Interviewer: The target is human tyrosine-protein phosphatase non-receptor type 20 (PTPN20).

Target sequence: IMQEFMALELKNLPGEFNSGNQPSNREKNRYRDILPYDSTRVPLGKSKDYINASYIRIVNCGEEYFYIATQGPLLSTIDDFWQMVLENNSNVIAMITREIEGGIIKCYHYWPISLKKPLELKHFRVFLENYQILQYFIIRMFQVVEKSTGTSHSVKQLQFTKWPDHGTPASADSFIKYIRYARKSHLTGPMVVHCSAGIGRTGVFLCVDVVFCAIVKNCSFNIMDIVAQMREQRSGMVQTKEQYHFCYDIVLEV

Starting nanobody: QVQLQESGGGLVQPGGSLRLSCAASGFTFSSYYMSWVRQAPGEGREWVSGISSSGGSTEYADSVKGRFTIARDNVKNTLYLLMDSLKSDDTAVYYCAKELRHTNIDLPELFDSWGQGTQVTVSS

Designer: All structures and outcomes here are computed, not measured in experiments.

Interviewer: Numbering each chain sequentially, what do the binder replacements E59S and L110V do?

Designer: E59 in CDR2 hydrogen-bonds to target Q135 and Y136, while L110 in CDR3 rests against target L134 and F137. Predicted binding is greatly reduced, and no reliable pose emerges. Shortening both side chains probably weakens the hold on this stretch, though their effects cannot be separated.

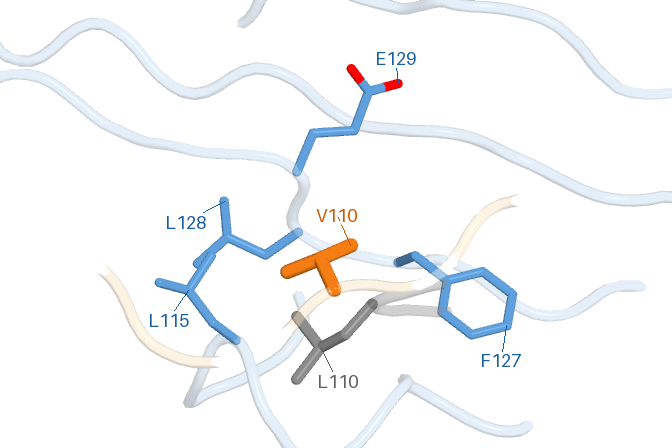
L110V with the old binder overlaid on the new pose, showing the old side chain in gray, the new in orange, and target L115, F127, L128 and E129 in blue. Only one of the repeated predictions is pictured each time, with dashes for its possible hydrogen bonds; only those that persist from model to model count as bonds in the text.

Interviewer: What about E59N alone?

Designer: A shorter, neutral amide replaces the acid bonded to target Q135 and Y136. This variant is expected to be a weaker binder. Its placement is uncertain, but the result suggests that a carboxylate is useful here.

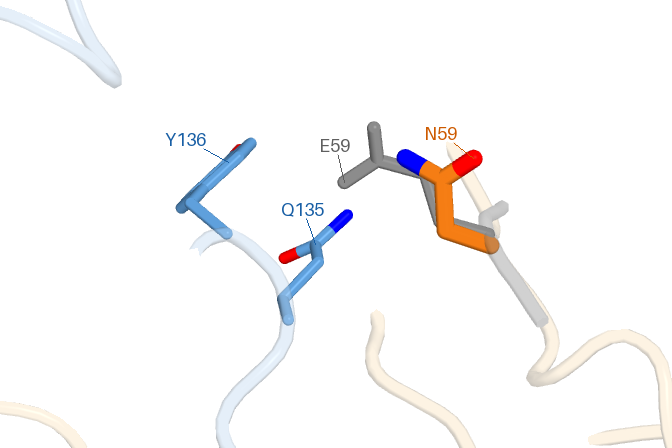
E59N beside target Q135 and Y136.

Interviewer: And Y33Q with E109Y?

Designer: Y33 in CDR1 hydrogen-bonds to target Q135, and E109 in CDR3 only grazes target Q132 and Y181. Predicted binding is probably reduced, so the start remains the baseline. Without a dependable pose, the contacts offer no explanation.

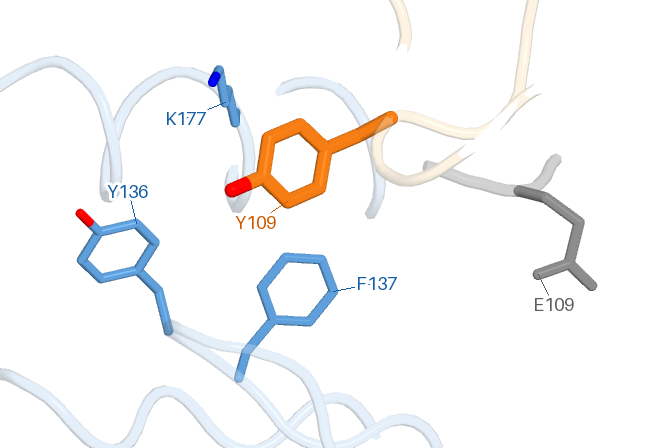
E109Y with target Y136, F137 and K177, the old binder overlaid on the new pose.

Interviewer: How do E59D and H102W fare together?

Designer: E59 bonds to target Q135 and Y136, and H102 in CDR3 lies against target K177. Predicted binding is improved, and this becomes the baseline. D59 keeps the charge and the Q135 bond, while W102 covers target K177 and R180. The broad indole plausibly suits the long carbon stems of these helix residues, though neither replacement is tested alone.

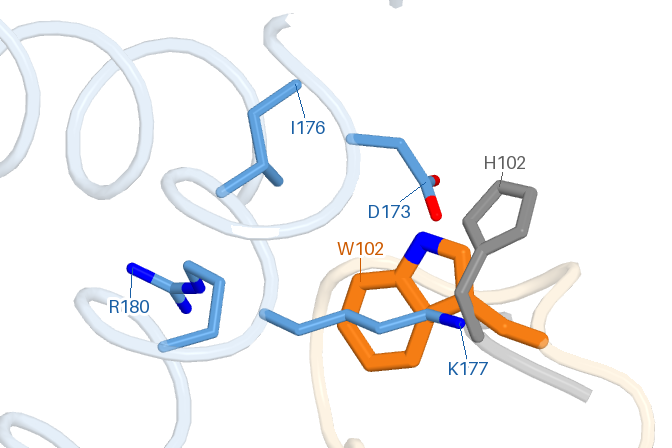
H102W among target D173, I176, K177 and R180.

Interviewer: What happens with L100W?

Designer: L100 in CDR3 has no consistent contact with the target. The variant is expected to bind more weakly than the baseline. W100 reaches target K177, and binder W102 and N104 gain contacts too. However, binder E46 loses target I133, and binder I105 loses target I215 and its backbone bond to R180. The added bulk may shift the loop at the expense of existing interactions.

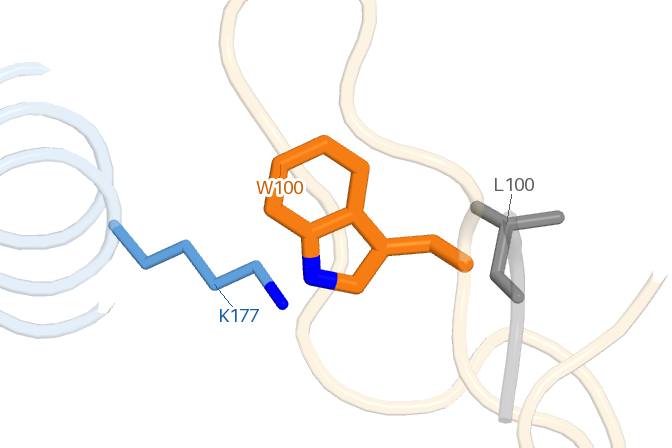
L100W beside target K177.

Interviewer: And D106I?

Designer: D106 in CDR3 only brushes target R180 and V216. Predicted binding is sharply reduced, with no trustworthy pose. Such light contacts don't explain the loss; perhaps aspartate supports a loop shape that branched, nonpolar isoleucine cannot.

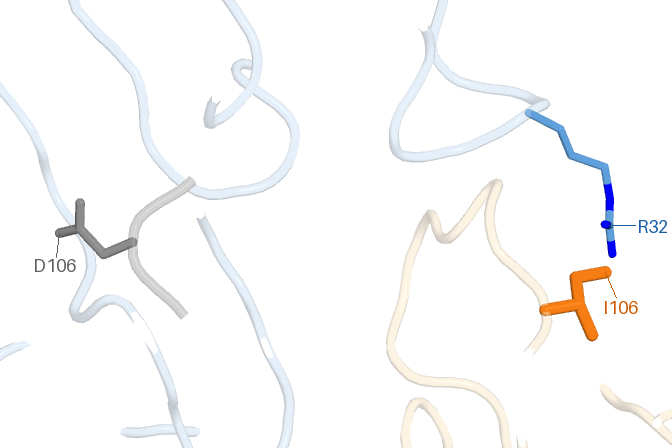
D106I with target R32, the old binder overlaid on the new pose.

Interviewer: What does L100A do?

Designer: It trims the leucine that has no lasting target contact. This variant is expected to be a stronger binder and becomes the baseline. A100 has no steady partner either, but binder W102 gains target I176, while binder I105 loses target V216. Given the tryptophan result, I infer that a small residue here lets CDR3 settle more favorably.

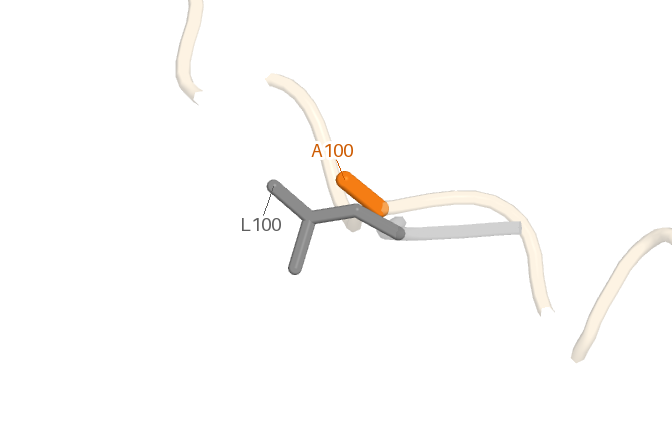
L100A, with no target residue close enough to be drawn.

Interviewer: How about D59F with D106Q?

Designer: D59 hydrogen-bonds to target Q135, and D106 now has no regular target partner. Predicted binding is heavily reduced, and the binder cannot be placed with confidence. Phenylalanine cannot make that side-chain bond, and losing D106 may again disturb the loop. Either or both could be responsible.

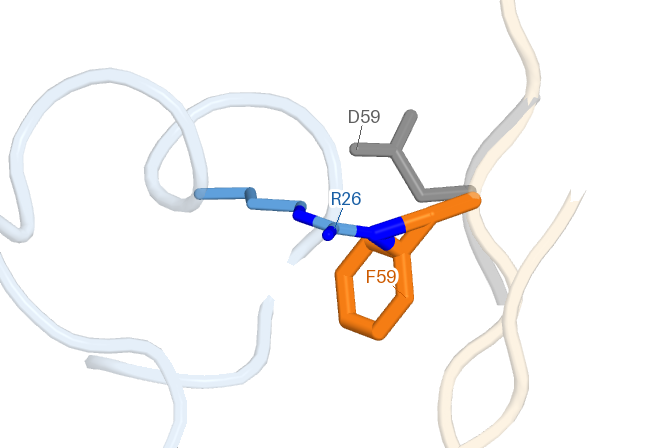
D59F with target R26, the old binder overlaid on the new pose.

Interviewer: What comes of L107F and L110W in CDR3?

Designer: L107 skims target R180 and K184, while L110 sits against target L134, F137 and Y181. The pair is expected to give a weaker binder. F107 lies along R180 and K184, with a backbone bond to K184, and W110 adds target Y136 and K177 but leaves Y181. Binder N104 gains hydrogen bonds, yet framework R45 loses its backbone pairing with target Y131, and W102 loses target I176. The larger rings may unseat other parts of the binder.

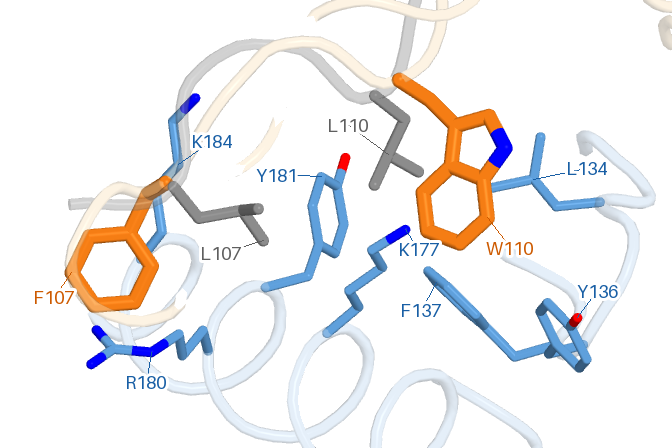
L107F and L110W with target L134, Y136, F137, K177, R180, Y181 and K184.

Interviewer: And if L110W is paired with L107M?

Designer: The same leucines change, one lightly touching target R180 and K184, the other against L134, F137 and Y181. Predicted binding is again reduced, so the baseline stands. M107 makes only glancing contacts, and W110 again trades Y181 for Y136 and K177. Tryptophan may be too large here, although neither variant isolates it.

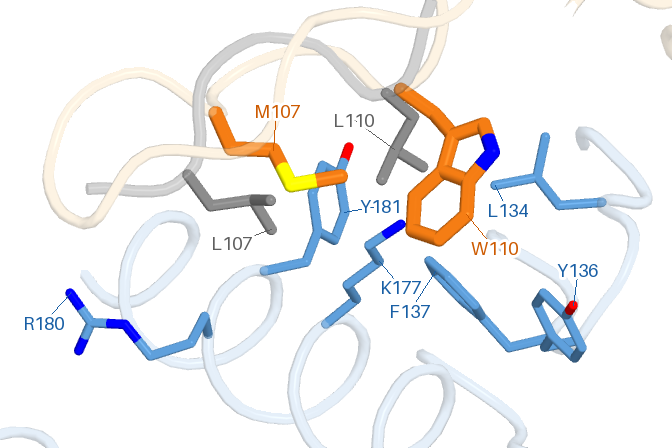
L107M and L110W with target L134, Y136, F137, K177, R180 and Y181.

Interviewer: What about I105Y with L110Y?

Designer: I105 in CDR3 makes a backbone hydrogen bond to target R180, and L110 contacts target L134, F137 and Y181. Predicted binding is improved, and both replacements carry forward. Y105 meets target F212, I215 and V254, Y110 retains L134 and F137, and binder W102 picks up R180. An aromatic ring on that hydrophobic patch is a plausible gain, but the credit belongs to the pair.

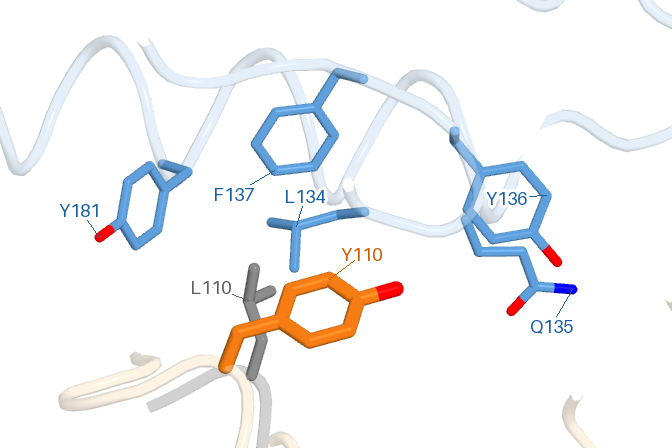
L110Y among target L134, Q135, Y136, F137 and Y181.

Interviewer: How does N104V compare?

Designer: N104 in CDR3 is only just in reach of target V216. With valine, the design is expected to be a stronger binder, making it the baseline. V104 nestles against target F212 and V254 and makes a backbone bond to R180. Binder Y110 gains target K177, while W102 loses R180. A nonpolar side chain probably suits this greasy surface better than an amide, which must shed water to be buried.

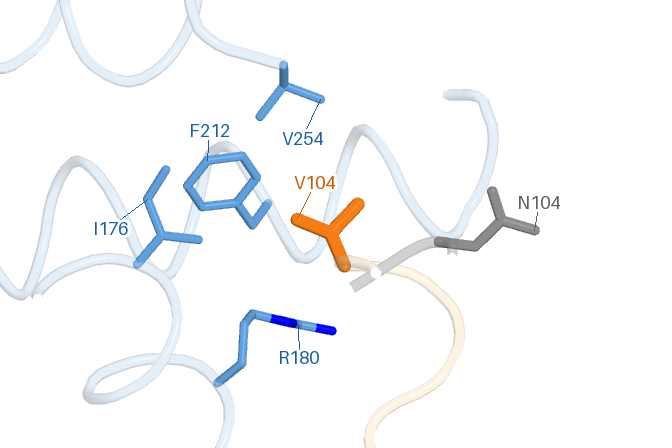
N104V with target I176, R180, F212 and V254, the old binder overlaid on the new pose.

Interviewer: What is the effect of Y33N?

Designer: It removes the tyrosine that hydrogen-bonds to target Q135. Predicted binding is essentially unchanged, and the baseline keeps Y33. N33 makes no persistent contact, but binder W102 gains target D173 and binder F111 gains target L134. The lost bond may matter little, or these contacts may offset it.

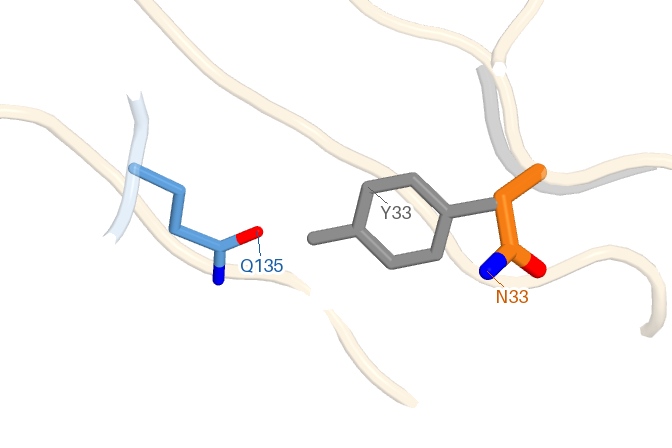
Y33N near target Q135.

Interviewer: And Y110T?

Designer: Y110 now touches target L134, F137, K177 and Y181, with a backbone bond to Y181. The variant is expected to be a far weaker binder. T110 keeps only L134, and binder L107 loses its hold on target R180, Y181 and K184, although neighboring P108 gains contacts on that helix. Threonine seems too short to bridge from L134 to the helix.

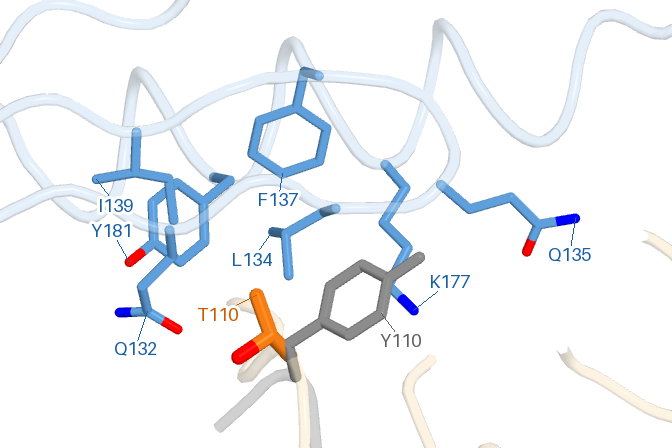
Y110T among target residues including L134, F137, K177 and Y181.

Interviewer: Which design comes out best overall?

Designer: The one carrying E59D, L100A, H102W, N104V, I105Y and L110Y, whose predicted binding is greatly improved over the start.

Its sequence: QVQLQESGGGLVQPGGSLRLSCAASGFTFSSYYMSWVRQAPGEGREWVSGISSSGGSTDYADSVKGRFTIARDNVKNTLYLLMDSLKSDDTAVYYCAKEARWTVYDLPEYFDSWGQGTQVTVSS

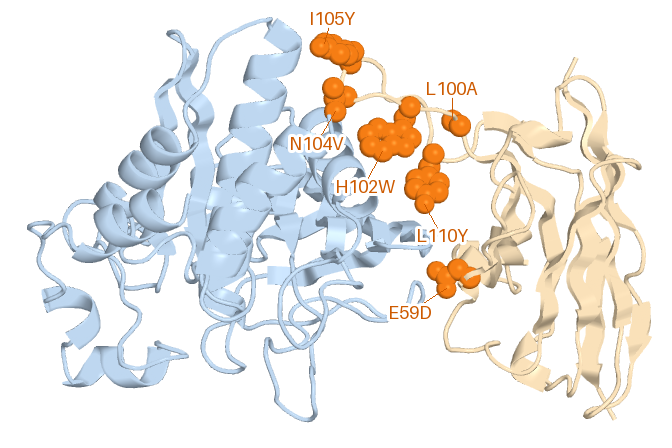
The whole final complex, with the target pale blue, the binder pale orange and side chains that differ from the start as orange spheres.

Interviewer: What does this target want from a binder?

Designer: The predictions favor a framework that pairs its backbone, through R45 and W47, with the target strand at Y131 and I133. Nearby, they favor an acid at binder position 59 to hydrogen-bond with target Q135, while position 33 appears more tolerant.

CDR3 supplies most of the remaining interface. In the best model, E99 forms a salt bridge with target K177, W102 covers I176 and K177, and L107 lies along R180, Y181 and K184. Nonpolar V104 and aromatic Y105 share the target's hydrophobic patch of F212, I215, V216 and V254. Tyrosine at 110 spans from target L134 and F137 to K177 and Y181.

The predictions also favor a small residue at binder position 100 and keeping aspartate at 106, although neither makes steady contact. They argue against bulk at 100, a short side chain at 110 and, less certainly, tryptophan at 110. Extra contacts appear worthwhile only when the rest of the binder stays well seated.